Mutating a minibinder against a LURP-one-related protein

The target is a LURP-one-related family protein from Thalassotalea euphylliae, possibly a single domain of it.

Target sequence: MKQKLLSFRDSFKIFDEDDQLAFIAKGGFFSIRKGLTLMLPDETQVARIKQKLIAWKPTFYITLATGECCKIKKCFWPLFTSRFVLTTPKAQVTIEGDLLSHEYQFSVDGEEIAYVSKRWFSLGDSYGIEIKYEGDIPLMLAAAATIDLVNHNDGGAFDSD

Starting binder sequence: SREEPKRRIREAAERGRISQRLLERLLAAVDANPEEGRNAEREARRRAAESGPVIYFRIRRPR

A model of the two together, with the target as the first chain:
């Protein structure tokens, strides 16, 4: 083993509508626990995401800097759509659409509150998220990053045969 | 020539790390003056060098 100094990159850079670096999402070490930390460019933590270690469904906890604790779980129903549910102290958010293609929505009681899309990019795996309420930015970004984490390695979905 | 910086910027954008809006801004900078063009090309290279995809966010504007 060469060294454990992050030779394997596991971070996402997040840019605002003015093309300025607004957040960095850093993954956890290659440990047995999946996780991400969402932070400002000065490393101030905004959210922390941790996988629940013992769960038969992919489940993650999101703790915001405000102290608010949320849970996001993958749902395996309905059969023809990918779906997650994000439970907050205030609401239950449904996340559905084509999660692997980055074309999906967040909704509360039928109201779309955010939408993830590749429409702002011509090629590649980069994507954008349009958020209805400014106060939701940390939570929506944390949830989107968690979905990427699940699709890349947890549950065997991304790199499985 | 002036077209060479634009070509390099467009090639950098093919890596999927530069949004369409940013691409238009960078190309416009090449037309503005040589210094802005050099800065735009440098920025395109930095974005293309990102090790993975980037995420963009914006606030939905009321209609």
């Amino acid at each position: 083993m060469k060294q454990k100094l992050l030779s394997f990159r596991d971070s996402f850079k997040i840019f605002d509508e003015d093309d300025q670096l607004a957040f960095i999402a850093k993954g956890g070490f290659f440990s047995i626990r999946k996780g991400l930390t969402l932070m400002l460019p000065d490393e101030t933590q905004v959210a922390r995401i941790k996988q629940k270690l013992i769960a038969w469904k992919p489940t993650f906890y999101i703790t915001l800097a405000t102290g608010e604790c949320c849970k996001i779980k993958k749902c395996f129903w309905p059969l023809f759509t990918s779906r997650f549910v994000l439970t907050t102290p205030k609401a239950q958010v449904t996340i559905e659409g084509d999660l692997l293609s980055h074309e999906y929505q967040f909704s509360v009681d039928g109201e779309e509150i955010a939408y993830v899309s590749k429409r702002w990019f011509s090629l590649g795996d980069s994507y954008g998220i349009e958020i209805k309420y400014e106060g939701d930015i940390p939570l929506m970004l944390a949830a989107a990053a968690t979905i990427d984490l699940v699709n890349h390695n947890d549950g065997g979905a991304f790199d499985s045969d | 020539s002036r077209e060479e910086p634009k070509r390099r910027i467009r090639e950098a954008a093919e890596r999927g790390r530069i949004s369409q809006r940013l691409l238009e801004r960078l190309l416009a900078a090449v037309d503005a003056n040589p210094e802005e063009g050099r800065n735009a090309e440098r920025e395109a290279r930095r974005r293309a060098a990102e090790s993975g995809p980037v995420i963009y966010f914006r606030i939905r504007r009321p209609r």

No experiment stands behind what follows: the structures and binding outcomes are all computed predictions.

With arginine in place of the binder's Glu14, the design is predicted to hold the target about as firmly as before. Either side chain, on the first helix, only grazes target Leu123, which may be why reversing the charge matters so little. Binder Arg21 gains a hydrogen bond to the backbone of target Glu17, but the starting design remains the current lead.

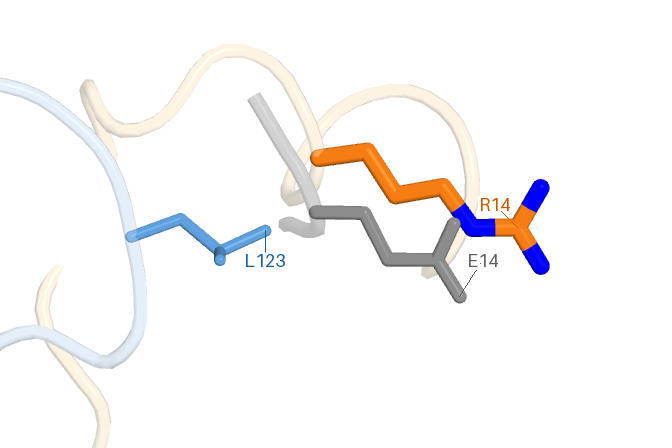
Arginine (new, orange) in place of Glu14 (old, gray), beside target Leu123 (blue). Dashes in these pictures mark polar contacts in a single prediction; a bond that most other predictions lack is treated as absent in the text.

The next round puts leucine in place of Phe57, alanine in place of Arg58 and glutamate in place of Arg60. Relative to the current lead, this variant is predicted to bind far worse, and it has no reliable pose. In the lead, Phe57, on the binder's strand, lies against target Ile14, Phe15, Ala22, Phe23, Ile137 and Leu141. Both arginines form salt bridges with target Glu130, and Arg60 also pairs with Glu112. Shrinking the hydrophobic anchor and facing acid with acid are both plausible costs.

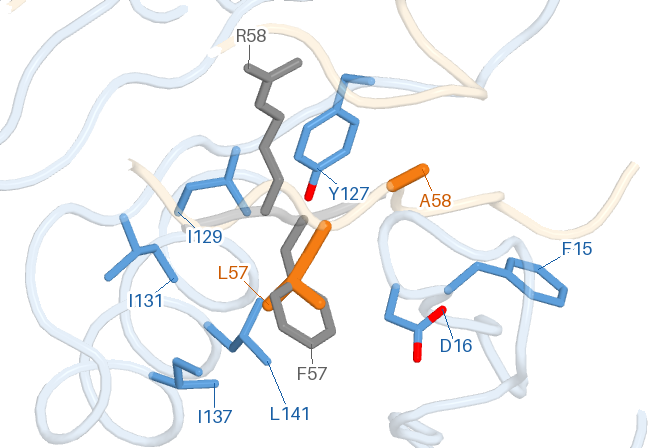
Leucine in place of Phe57 and alanine in place of Arg58, with target Phe15, Ile131, Ile137 and Leu141.

The variant with tyrosine in place of Leu22 is expected to bind about as tightly as the current lead. The ring, on the second helix, rests on target Asp19 just as leucine does, while binder Gln20 loses its hydrogen bond to target Ser122. The lead stands.

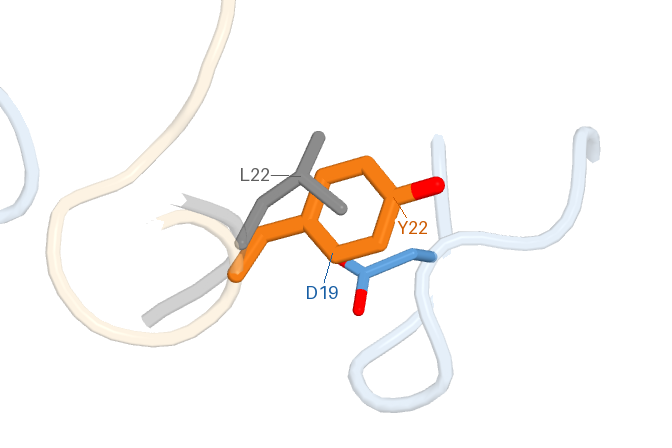
Tyrosine in place of Leu22, beside target Asp19.

With lysine in place of Gln20 and tyrosine in place of Leu22 together, the complex shows improved predicted binding. Lysine keeps glutamine's backbone hydrogen bond with target Trp120, trades the bond to Ser122 for one to the backbone of Arg119, and lies along Trp120, Phe121 and Ser122. Since tyrosine alone is neutral, the closer fit of position 20 against this loop probably matters. Both mutations enter the current lead.

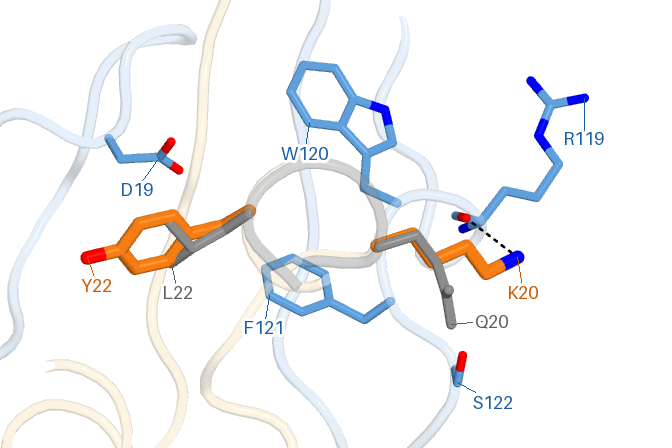
Lysine in place of Gln20 and tyrosine in place of Leu22, with target Asp19 and Arg119 through Ser122.

Against the target, glutamine in place of Arg47 is predicted to make a far worse binder. No dependable pose emerges. From the third helix, arginine lies on target Phe15 and hydrogen bonds to the backbone of Asp19. The shorter, uncharged glutamine probably cannot do both jobs, and Arg47 stays.

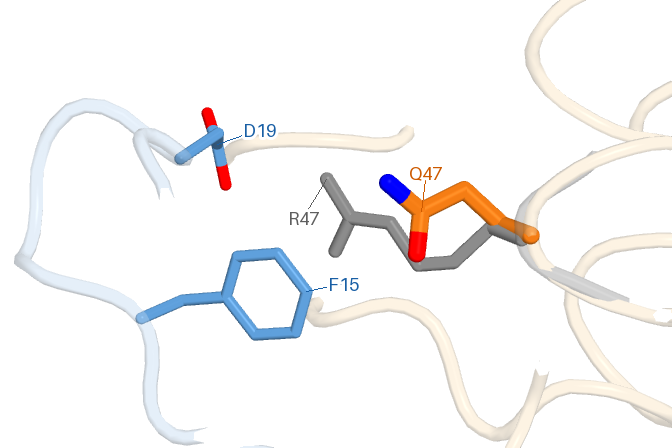
Glutamine in place of Arg47, superposed on the lead, with target Phe15 and Asp19.

With tryptophan in place of Tyr56, the binder is modelled to hold the target about as firmly. Both rings touch target Phe15, Trp120 and Phe121, and the strand's backbone bonds to Tyr127 and Ile129 persist. Tryptophan exchanges a hydrogen bond to target Asp19 for one to the backbone of Asp16, apparently an even trade. The lead is unchanged.

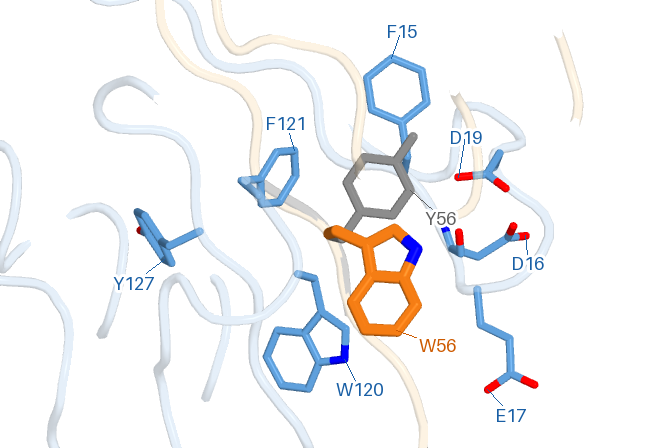
Tryptophan in place of Tyr56, with target Phe15, Asp16, Asp19, Trp120 and Phe121.

Now arginine goes in place of Glu14, glutamate in place of Arg42 and valine in place of Tyr56. Relative to the current lead, the combination is predicted to bind better. Position 14 still only brushes target Leu123, and position 42, on the third helix, makes no lasting contact. Valine gives up target Asp19 but keeps the three aromatic neighbours and the backbone bonds. Its branched side chain suits a strand, though no single mutation can be credited. All three are carried forward.

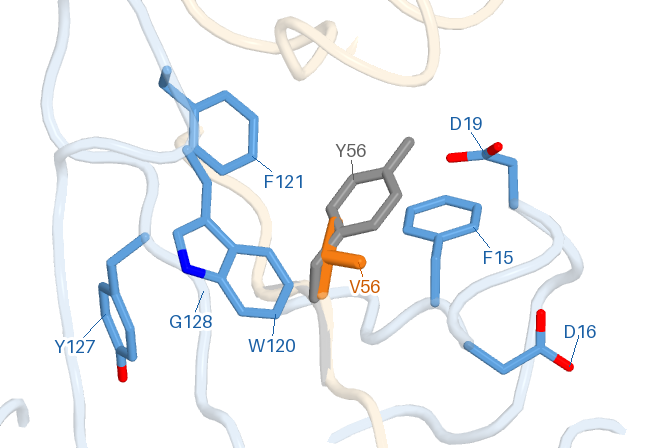
Valine in place of Tyr56, with target Phe15, Asp19, Trp120 and Phe121.

The variant with methionine in place of Arg60 is predicted to bind far less tightly than the current lead. The binder docks differently, with methionine over by target Lys13 and Phe15. A neutral side chain cannot form salt bridges with target Glu112 and Glu130, which suggests that these help hold the strand in position.

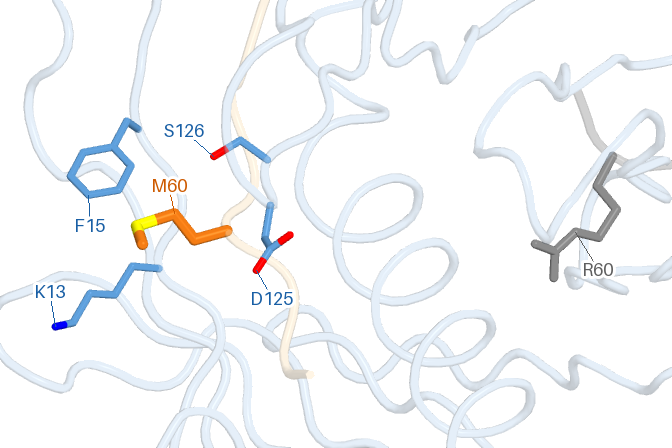
Methionine in place of Arg60, the two designs superposed, with target Lys13 and Phe15.

With asparagine in place of Ile55, the complex shows greatly impaired predicted binding. Isoleucine sits against target Ile14 and Tyr127 while its backbone pairs with Lys13 and Phe15. Asparagine ends up beside target Ile131 and Ile137 in another pose, probably because a polar amide is poorly suited to the original hydrophobic site.

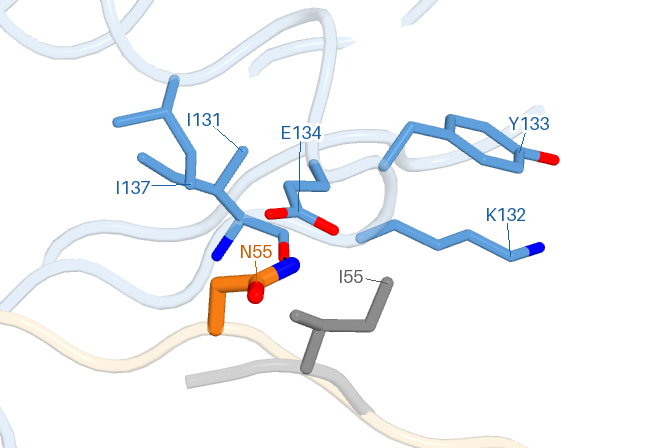
Asparagine in place of Ile55, the two designs superposed, with target Ile131 and Ile137.

Against the target, isoleucine in place of Pro53, alanine in place of Phe57 and phenylalanine in place of Arg60 make a far worse binder in prediction. The model finds no trustworthy pose. Proline's contacts with target Asp125 and Ser126 are at stake, along with the aromatic anchor and two salt bridges. Losing Arg60 could be enough, judging by the methionine variant.

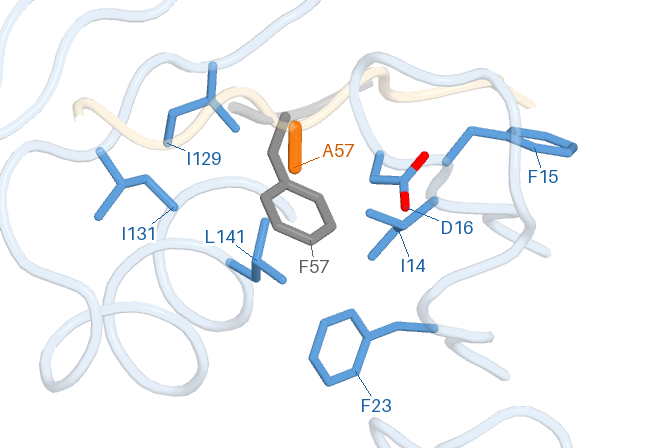
Alanine in place of Phe57, with target Ile14, Phe15, Phe23 and Leu141.

With aspartate in place of both Tyr22 and Ile55, and alanine in place of Arg58, the binder is predicted to hold the target far less firmly. Again the pose is unresolved. In the lead's arrangement, one new acid would face target Asp19 and the other a hydrophobic site, while alanine could not pair with Glu130. Any of these might contribute.

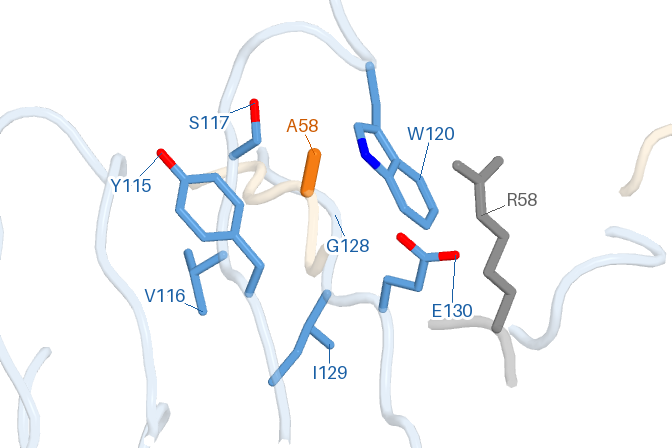
Alanine in place of Arg58, superposed on the lead, with target Trp120 and Glu130.

Relative to the current lead, tryptophan in place of Glu50 with asparagine in place of Val56 is expected to bind far worse. Tryptophan, in the loop before the strand, touches target Ser11, Phe12 and Lys13 but forfeits the salt bridge to Lys13. Asparagine keeps the backbone bonds yet loses target Phe15 and Trp120, and neighbouring contacts shift. Either loss could be responsible.

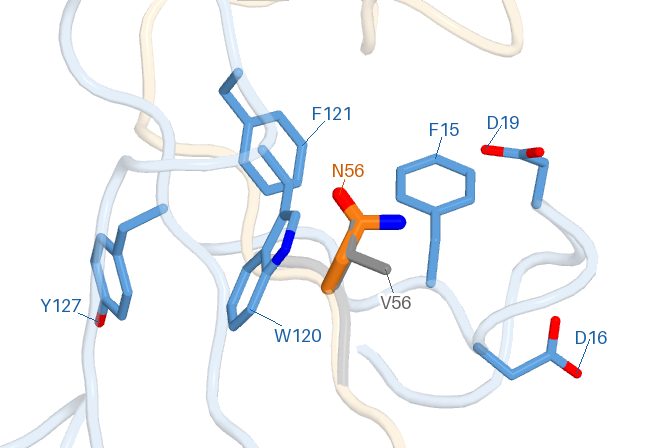
Asparagine in place of Val56, with target Phe15, Trp120 and Phe121.

The variant with asparagine in place of Arg14 is predicted to bind more tightly than the current lead. Both residues make only glancing contact with target Leu123, so the contacts do not explain the gain. Asn14 is carried forward.

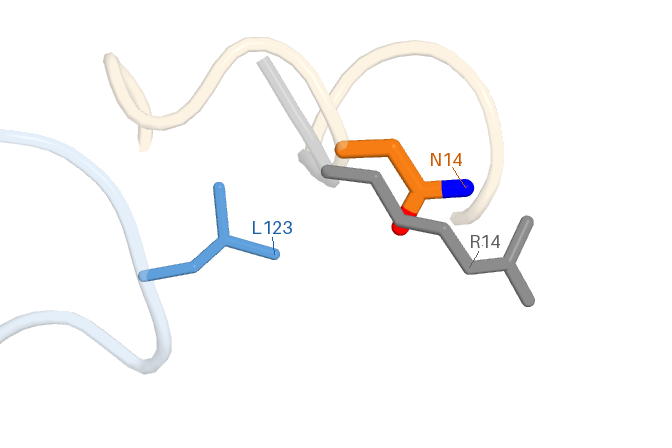
Asparagine in place of Arg14, beside target Leu123.

With lysine in place of Ser19 and phenylalanine in place of Arg58, the complex shows severely impaired predicted binding. The pose changes: position 19 moves from target Phe121 to Glu17, and position 58 leaves Glu130 for Phe15 and Phe121. The missing salt bridge is a plausible cause, but so is a long side chain in serine's small space.

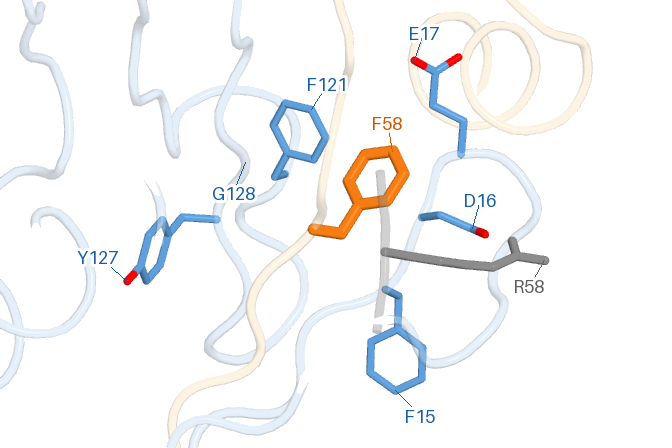
Phenylalanine in place of Arg58, the two designs superposed, with target Phe15 and Phe121.

Against the target, asparagine in place of Arg25, methionine in place of Arg47 and phenylalanine in place of Val56 are predicted to make a far worse binder. No convincing pose is found. The lead's Arg25 forms a salt bridge with target Asp19, and Arg47 bonds to that residue's backbone. Since position 56 has already accommodated rings, the lost arginines are the likelier explanation.

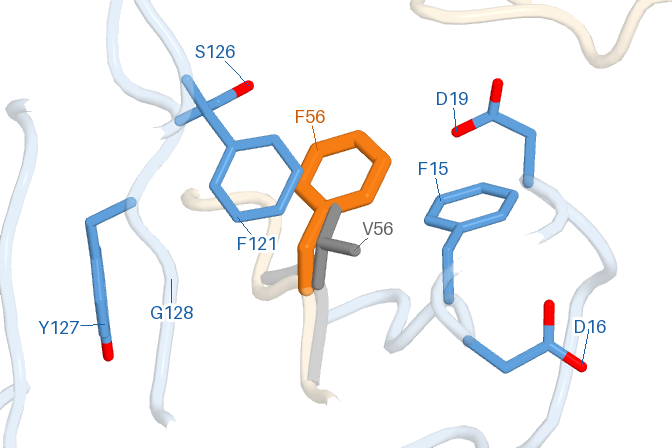
Phenylalanine in place of Val56, with target Phe15, Asp19 and Phe121.

With histidine in place of Gly16 and glutamine in place of Glu50, the binder holds the target far less firmly in the model. In an altered pose, histidine has no stable contact, whereas glycine's backbone bonds to target Ser126. Glutamine leaves target Lys13 and just skims Glu112 and Glu130. The loop may need glycine's flexibility, or the salt bridge may be important.

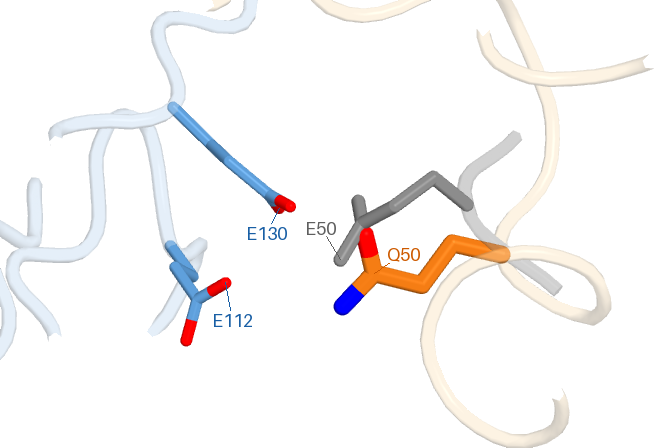
Glutamine in place of Glu50, the two designs superposed, with target Glu112 and Glu130.

Next come histidine in place of Tyr22, valine in place of Phe57 and lysine in place of Arg60. Relative to the current lead, this variant is predicted to bind worse. Histidine still rests on target Asp19. Valine keeps target Ile14 and Leu141 and touches Ile129 and Ile131, but no longer reaches Ala22, Phe23 or Ile137. Lysine retains the backbone bond to target Ile131 but neither salt bridge, so positive charge alone may not replace arginine.

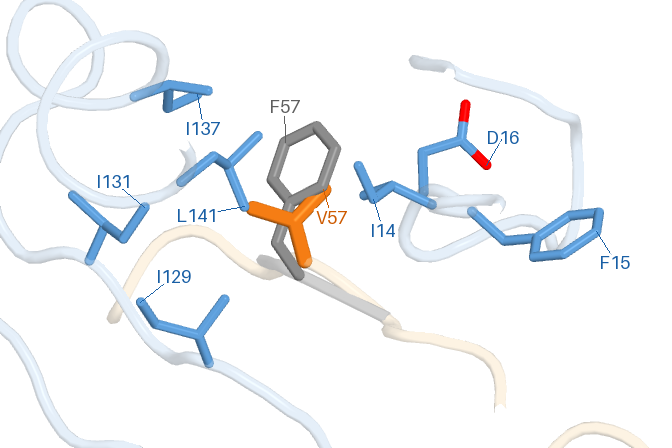
Valine in place of Phe57, with target Ile14, Ile129, Ile131, Ile137 and Leu141.

The variant with aspartate in place of Lys20 is expected to bind about as tightly as the current lead. Aspartate loses the bond to target Arg119, but keeps the backbone bond with Trp120, stays against Phe121 and hydrogen bonds to Ser122. Fit against this loop therefore seems to matter more than charge. Lys20 is retained.

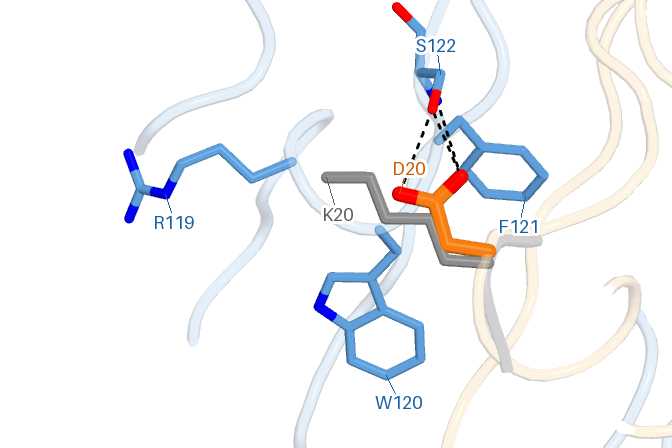
Aspartate in place of Lys20, with target Arg119, Trp120, Phe121 and Ser122.

The best design carries Asn14, Lys20, Tyr22, Glu42 and Val56. It is predicted to bind far better than the starting design, with a confidently modelled interface.

Final binder sequence: SREEPKRRIREAANRGRISKRYLERLLAAVDANPEEGRNAEEEARRRAAESGPVIVFRIRRPR

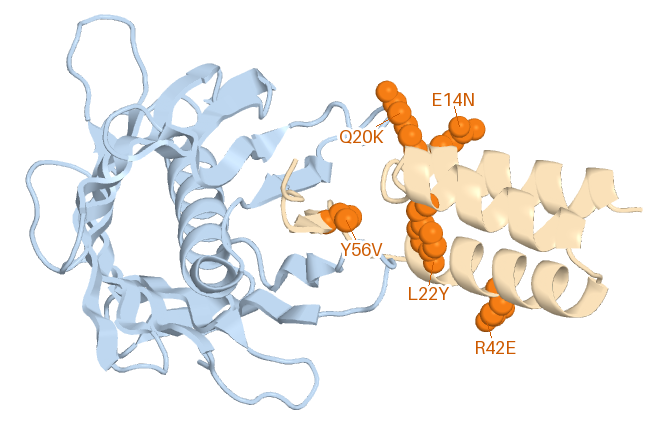
The final complex, with the target pale blue, the binder pale orange and the side chains that differ from the start as orange spheres.

For this target, the predictions favor a binder strand, residues 54 to 59, whose backbone pairs with target Lys13 to Glu17 on one side and Tyr127 to Ile131 on the other. They favor hydrophobic Ile55, a large ring at 57, and valine, tyrosine or tryptophan at 56. They also favor arginine at 47, spanning target Phe15 and Asp19, and at 60, facing Glu112 and Glu130. Gly16, Ser19, Arg25, Glu50, Pro53 and Arg58 are worth keeping, though like Phe57 they are altered only alongside other mutations. Position 20 accepts either charge if it fits against target Trp120 to Ser122, and position 22 takes leucine or tyrosine. The changes to avoid are polar side chains at the strand's hydrophobic sites, a smaller residue at 57, and loss of the arginines that meet the target's acidic residues.